Q: The target is a DUF2442 domain-containing protein from the PVC group.

Target sequence: MNYDVVTVEHVDGLRLKLSFADGASGEVDFKPFIDKGGVFSVLLDVEQFKLYSIDPDWNTITWNDGELDIAPETLYFEATGAWPNKEQILNVAETPPEYGSSSSK

Starting nanobody, numbered sequentially along the chain: QVQLVESGGGLVQAGGSLRLSCAASGISISGYSMGWYRQAPGKERELVAGITPLNGNTYYADSVKGRFTISRDNAKNTVYLQMNSLKPEDTAVYYCAALPLLRRGDDYWGQGTQVTVSS

Predicted complex (target, then binder):
């Protein structure tokens, strides 16, 4: 996908610099999210925050053995300011869902 | 329990303005990309405007750029859509949506609010 994460670099604090499969790049400050507490409060410690990895199946940032991973579309939008265009993904298929079909998650 | 409750819809003449509100409970909108979608009868639902949780980046569909403004108030847990210079083609049900920053989180949708623009 064009919004797959390719590289991740720690900048400072709770900020990462990301590059994506389409060649775009940008920085994201995770502090506003992590400040909300709960299971994420461990990441307020920068040494824990720096233990990120790129999930090979989802091509997005993950912490805590995959328990905390970021939606790749939202990450791309955050970093670049460009919407990844879910409609463009749907346009590749060009076939609308079968009428009356149920949504499954 | 998560709820997104839209308000502010109604009947307005072309050229007029409306402000939609989406009050969230059961989630903090600071962890979600918030969006406004609309669906006219017989048409597919379309993304109208969106705003990111961290950097506050905004997106607008071409058909509404310069006329609509999305904003968020994290303290009130509420997202707004200011709609100016309304046209009959803006007539639709408008839905608030919350798309999680976390990959495994759930999407949430409001029940919608009707906007009708008369000529």
């Amino acid at each position: 996908m064009n919004y797959d994460v390719v590289t991740v670099e720690h900048v400072d604090g709770l900020r990462l610099k990301l590059s994506f499969a389409d060649g775009a790049s940008g920085e994201v400050d995770f502090k506003p999210f992590i400040d909300k507490g709960g299971v994420f409060s461990v990441l307020l410690d920068v040494e824990q925050f720096k233990l990120y990895s790129i999930d090979p199946d989802w091509n997005t940032i993950t912490w805590n053995d995959g328990e905390l991973d970021i939606a790749p579309e939202t990450l791309y939008f955050e970093a670049t300011g460009a919407w990844p265009n879910k409609e463009q993904i749907l346009n590749v298929a060009e076939t609308p869902p079968e009428y009356g079909s149920s949504s499954s998650k | 329990q998560v709820q997104l409750v839209e308000s502010g819809g109604g009947l307005v003449q072309a050229g007029g303005s409306l402000r939609l509100s989406c009050a969230a409970s059961g989630i903090s909108i600071s962890g979600y990309s918030m969006g406004w979608y609309r669906q006219a009868p017989g048409k597919e639902r379309e993304l109208v405007a969106g705003i990111t949780p961290l950097n506050g980046n905004t997106y607008y569909a071409d058909s509404v750029k310069g006329r609509f403004t999305i904003s968020r108030d994290n303290a009130k847990n509420t997202v707004y859509l200011q709609m100016n210079s309304l046209k009959p083609e803006d007539t639709a049900v408008y839905y608030c949506a919350a798309l999680p920053l976390l990959r495994r989180g759930d999407d949430y949708w409001g029940q919608g609010t009707q906007v009708t623009v008369s000529s």

A: Structures and outcomes here are computed rather than measured, with each effect drawn from comparing predicted interfaces.

Q: For the first round, true or false: Asn55→Gln in the binder's CDR2 is predicted to boost affinity.

A: False; predicted affinity stays about level. Gln55 keeps the hydrogen bonds to target Glu78, and its longer side chain also reaches the backbone of target Asp29. Binder Asn57, however, loses its bond to the backbone of target Phe77, which may offset that gain. The starting design remains the running best.

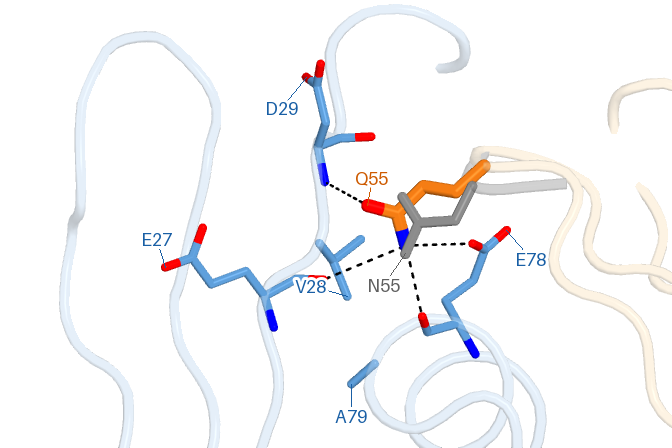
Asn55→Gln near target Asp29 and Glu78, with the old side chain gray, the new one orange and target residues blue. Here and below, any dashes link polar atoms that lie close in one sampled model; the description keeps to bonds found in a majority of the models.

Q: How would Ile51→Tyr and Asn57→Trp in CDR2, with Arg103→Val in CDR3, change engagement?

A: They weaken predicted engagement and leave no reliable placement for the binder. Binder Arg103 normally lies against target Trp58 and forms a salt bridge with Asp69, which valine cannot do. The new aromatic rings could also be responsible.

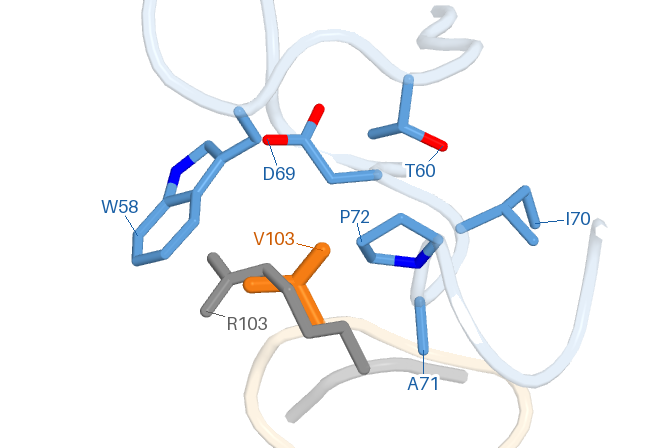
Arg103→Val near target Trp58 and Asp69.

Q: Does a variant with Asn55→Arg, Tyr59→Phe and Arg103→His outperform the running best?

A: No, it is predicted to underperform, and its docking is uncertain. Histidine is shorter than arginine and mostly neutral, so it probably replaces the salt bridge poorly. The other substitutions alter binder residues touching target Glu78, Phe77 and Trp83, so the cause stays open.

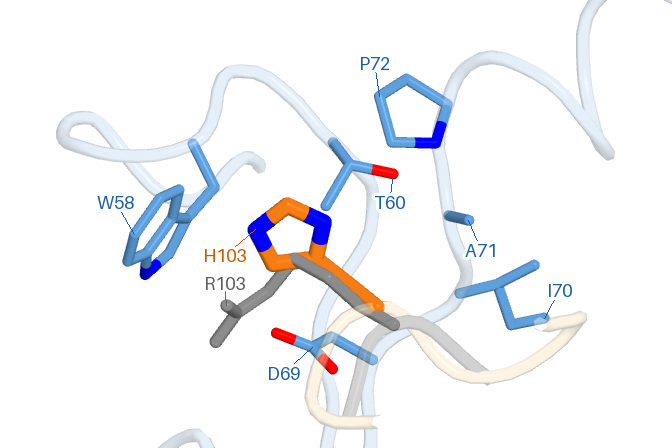
Arg103→His beside target Trp58 and Asp69.

Q: Would Gly31→Phe in CDR1, with Asn55→Gln and Asn57→Ile, be preferred over the running best?

A: Yes, it is predicted to bind far better, and all three substitutions carry forward. Binder Gly31 only grazes target Phe33, whereas Phe31 rests against target Lys36 and Phe40, plausibly burying more nonpolar surface. Gln55 adds contact with target Val28, while Ile57 gives up the hydrogen bonds of Asn57. The binder shifts, bringing its framework Tyr37 against target Trp83. Gln55 alone made little difference, but the shares within this combination are unknown.

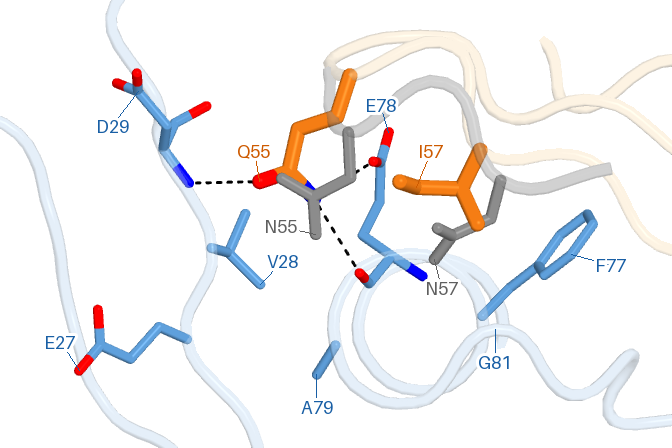
Asn55→Gln and Asn57→Ile near target Val28, Asp29, Phe77 and Glu78.

Q: True or false: Phe31→Tyr would raise the binder's predicted affinity.

A: False; predicted affinity goes down, so Phe31 stays. Both rings touch target Lys36 and Phe40, and the contacts do not explain the drop. The added hydroxyl may be costly to bury.

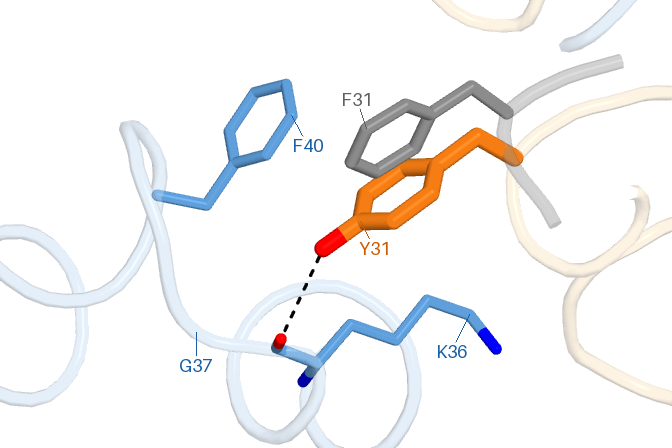
Phe31→Tyr beside target Lys36 and Phe40.

Q: What do Leu99→Ser, Leu101→Tyr and Arg103→Tyr, all in CDR3, do to engagement?

A: They greatly weaken it in the prediction, with no dependable binding geometry. The original leucines meet target Trp83 and Phe33, respectively. Making both more polar while removing the salt bridge to target Asp69 may cost the loop several footholds at once.

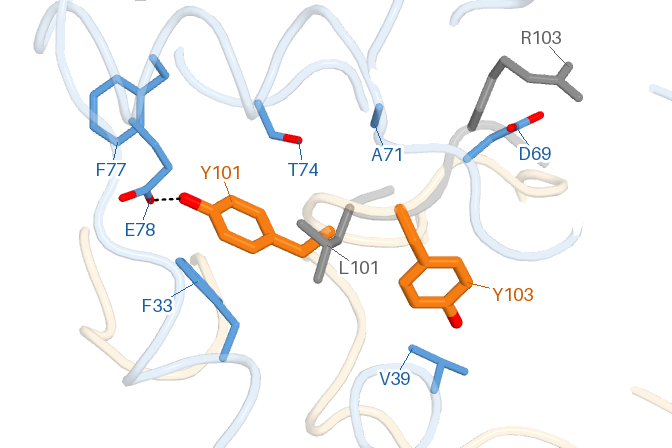
Leu101→Tyr and Arg103→Tyr near target Phe33, Asp69 and Ala71.

Q: Does the Thr52→Ser variant, changed in CDR2, outperform the running best?

A: Yes, it is predicted to outperform by a wide margin and becomes the running best. Like threonine, serine sits against target Phe77 and Glu78 and hydrogen-bonds to Glu78, so the contacts offer no explanation. Perhaps dropping the methyl group relieves crowding while preserving the useful hydroxyl.

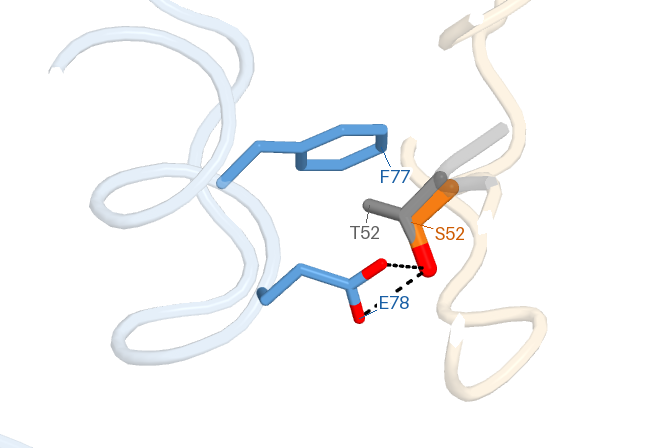
Thr52→Ser beside target Phe77 and Glu78.

Q: Would Leu54→Tyr, Leu102→Tyr and Arg104→Pro together be preferred?

A: No, the running best is predicted to bind better. Binder Tyr54 loses target Phe30 and touches Lys36 instead. Tyr102 adds target Val39, while Pro104 trades a hydrogen bond to the backbone of target Glu67 for contact with Trp58. The binder shifts and its Phe31 leaves target Phe40, suggesting that the new contacts displace better ones.

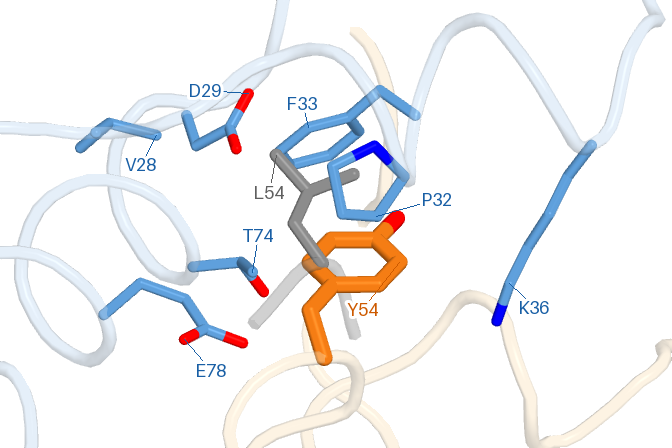
Leu54→Tyr among target Pro32, Phe33, Lys36 and Glu78.

Q: True or false: Gly50→Leu, Pro53→Leu and Leu99→Arg would improve predicted affinity.

A: False; predicted affinity falls sharply. Binder Leu50 fills space beside target Phe77 and Trp83, and Leu53 touches target Phe33 instead of Thr74. Arg99 keeps target Trp83 but loses the like-charged Lys86. The added bulk may force the accompanying shift, which costs CDR1 contacts with target Phe40 and Phe77.

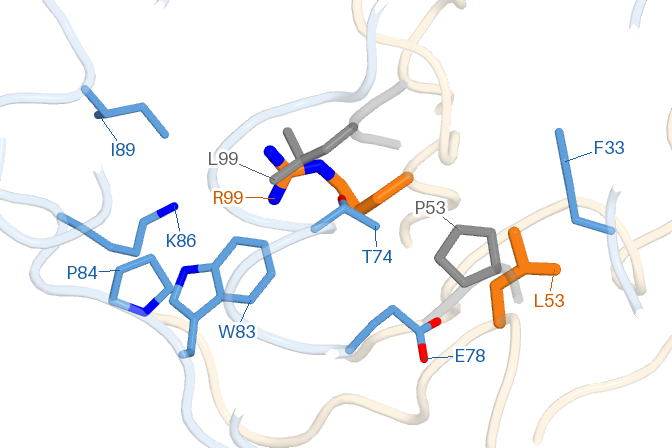
Pro53→Leu and Leu99→Arg near target Phe33, Glu78, Trp83 and Lys86.

Q: How would Ser30→Thr, Ile57→Lys and Leu101→His affect engagement?

A: Predicted engagement becomes much weaker. Binder Lys57 gains hydrogen bonds to the target backbone at Glu78 and Ala79, but Thr30 lacks the bond Ser30 makes to target Lys36. His101 keeps target Phe33 and loses Lys36. A polar ring may suit this spot less than leucine, though it is not tested alone.

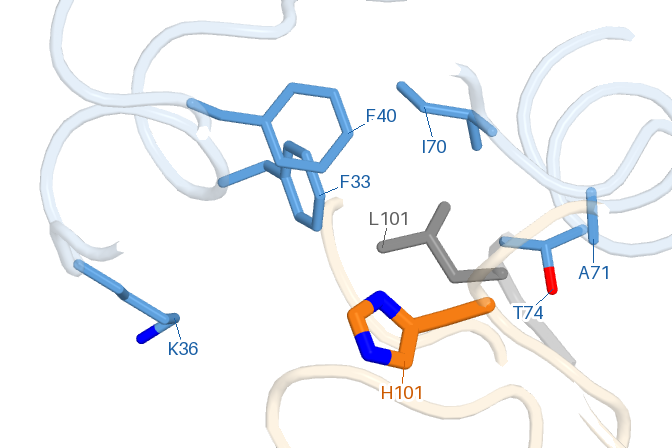
Leu101→His near target Phe33, Lys36 and Ala71.

Q: Does Leu54→Phe by itself outperform the running best?

A: No, it underperforms by a large predicted margin. Leucine nestles against target Phe30, Pro32, Phe33 and Glu78. The ring gives up Pro32 and reaches target Val28, Ile70 and Thr74. Meanwhile, binder Phe31 loses target Phe40, and binder Arg103 loses its backbone hydrogen bond to target Asp69. A larger side chain here seems to unsettle the neighboring loops.

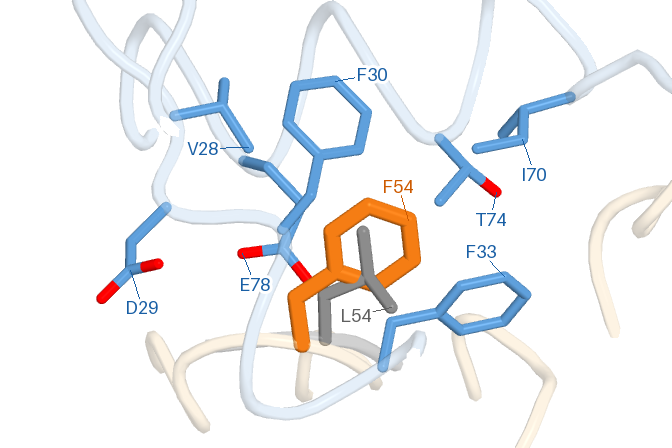
Leu54→Phe among target Val28, Phe30, Phe33, Ile70 and Thr74.

Q: Would a variant carrying Ser52→Ile, Leu54→Glu and Arg103→Ile be favored?

A: No, the running best is expected to bind far better, and the variant has no trustworthy modelled position. Each substitution is suspect: binder Ile52 lacks the hydroxyl for target Glu78, Glu54 brings negative charge near that same acid, and Ile103 cannot form the salt bridge.

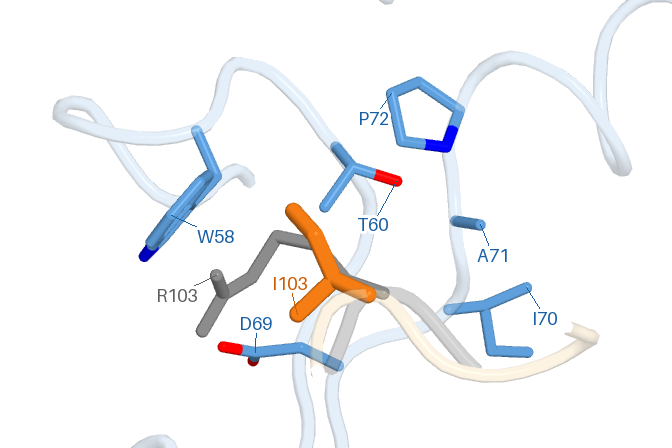
Arg103→Ile near target Trp58 and Asp69.

Q: True or false: Ser33→Ala, Ile51→Val and Ser52→Leu would boost predicted affinity.

A: False; predicted affinity drops steeply. Binder Leu52 reaches target Trp83 but cannot donate the side-chain hydrogen bond to Glu78. Binder Ala33 loses target Phe77, and Val51 stays peripheral. This fits a preference for a small hydroxyl-bearing residue at position 52, without isolating it.

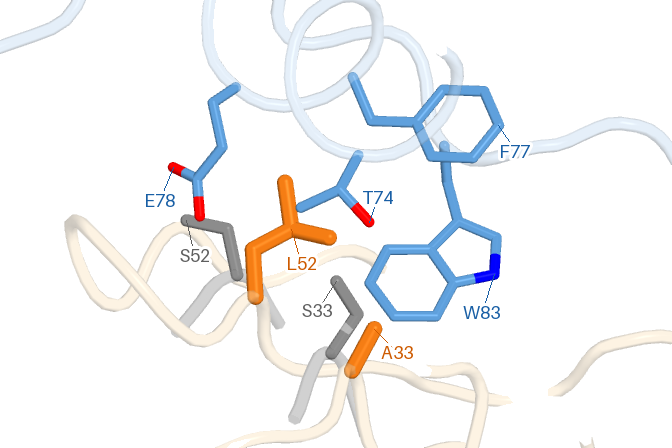
Ser52→Leu and Ser33→Ala near target Phe77, Glu78 and Trp83.

Q: How would Leu101→Gly alone change engagement?

A: It greatly weakens modelled engagement. The backbone hydrogen bond to target Ala71 survives, but contact with target Phe33 and Lys36 disappears. The binder shifts, and its Arg103 leaves target Trp58. The leucine side chain apparently anchors CDR3, and glycine may also loosen the loop.

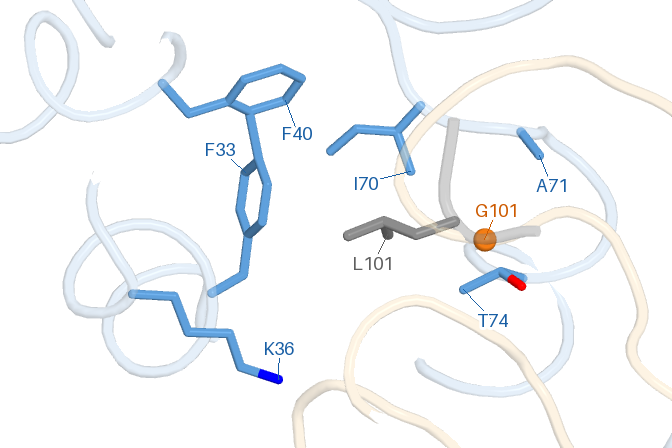
Leu101→Gly near target Phe33, Lys36 and Ala71.

Q: Do Gln55→Asn, Leu99→Glu and Leu101→Phe together outperform the running best?

A: No, they are predicted to do far worse. Binder Phe101 spreads across target Phe30, Phe33, Ile70, Thr74 and Leu75. However, Asn55 loses target Val28, Glu99 only brushes target Trp83, and binder Tyr37 leaves Trp83 as the binder shifts. Those losses may outweigh the ring's contacts, or the ring may itself displace the binder.

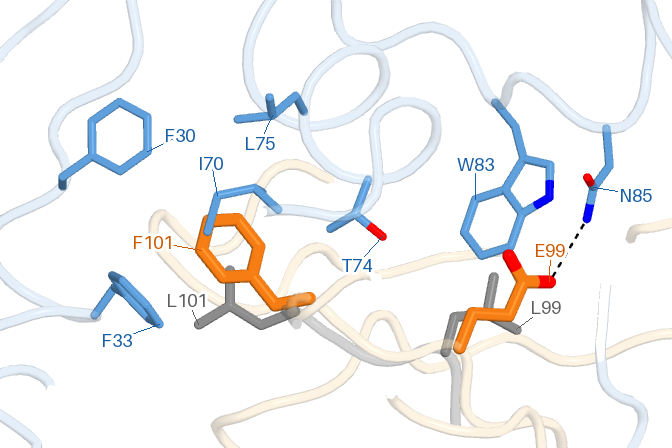
Leu101→Phe and Leu99→Glu near target Phe30, Phe33, Ile70 and Trp83.

Q: Would Leu54→Ser, Pro100→Leu and Leu102→Asp be preferred?

A: No, predicted binding is much better for the running best. Binder Ser54 hydrogen-bonds to target Glu78 but abandons Phe30, Pro32 and Phe33, while binder Ser52 loses its own bond to Glu78. Leu100 lacks the backbone bond that Pro100 makes to target Thr74. Asp102 leaves target Phe40 and lies near Asp69, where the like charges probably repel.

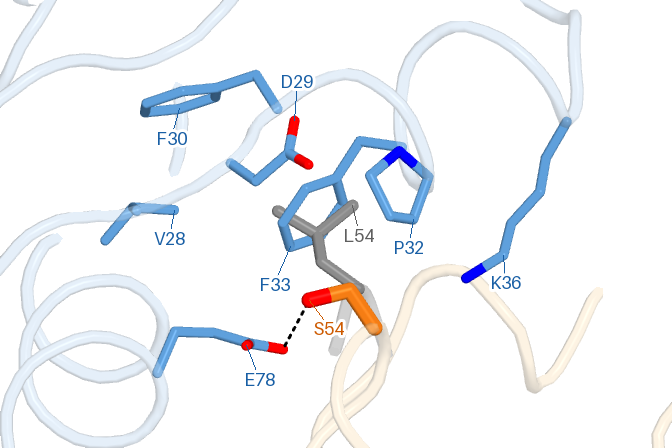
Leu54→Ser near target Phe30, Pro32, Phe33 and Glu78.

Q: True or false: Leu101→Lys, Leu102→Ile and Asp107→Asn would lift predicted affinity.

A: False; predicted affinity goes far down. Binder Lys101 retains only the backbone bond to target Ala71, and Ile102 loses target Phe40. Asn107 reduces a salt bridge with target Lys86 to a hydrogen bond. The binder shifts, probably because CDR3 gives up both nonpolar and electrostatic support.

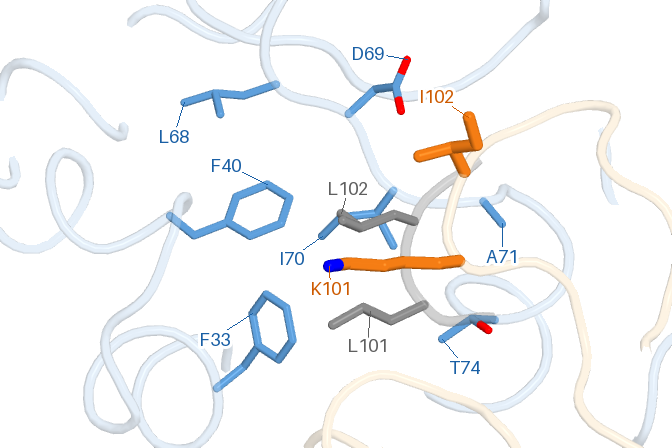
Leu101→Lys and Leu102→Ile near target Phe33, Phe40, Asp69 and Ala71.

Q: Which design comes out best overall?

A: The one carrying Gly31→Phe, Thr52→Ser, Asn55→Gln and Asn57→Ile. It is predicted to bind far better than the start, with a confidently modelled interface.

Its sequence is: QVQLVESGGGLVQAGGSLRLSCAASGISISFYSMGWYRQAPGKERELVAGISPLQGITYYADSVKGRFTISRDNAKNTVYLQMNSLKPEDTAVYYCAALPLLRRGDDYWGQGTQVTVSS

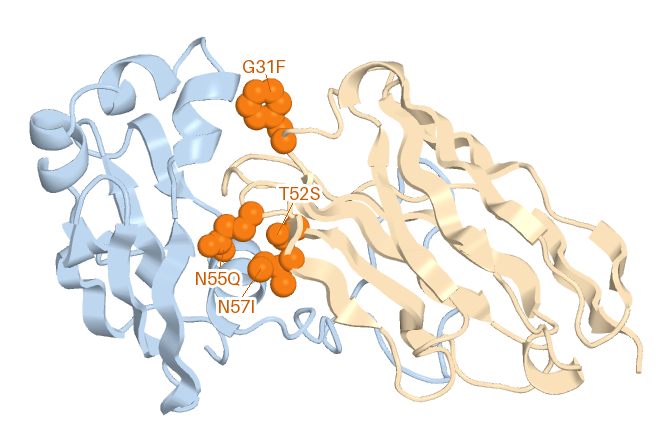
The whole final complex, with the target pale blue, the binder pale orange and side chains that differ from the start as orange spheres.

Q: What does this target want from a binder?

A: The predictions favor well-fitted nonpolar side chains around target Phe33 and Phe40, supplied by binder Phe31, Leu54, Leu101 and Leu102. Single substitutions support phenylalanine over tyrosine at 31, leucine over phenylalanine at 54, and leucine over glycine at 101.

At target Glu78, they favor a small hydrogen-bond donor at binder position 52, with serine well ahead of threonine, and Gln55 bonding alongside it. Nearby, binder Tyr37, Leu47, Tyr59 and Leu99 cover target Trp83.

Binder Arg103 and Asp107 provide complementary charges for target Asp69 and Lys86. Every variant lacking Arg103 fails to dock convincingly, although it and Asp107 are only ever changed along with other residues.

The predictions argue against extra bulk at binder positions 52 and 54, against small or polar replacements for the interface leucines, and, more tentatively, against acids near target Asp69 or Glu78. New contacts tend not to pay when they cost existing ones across the other loops.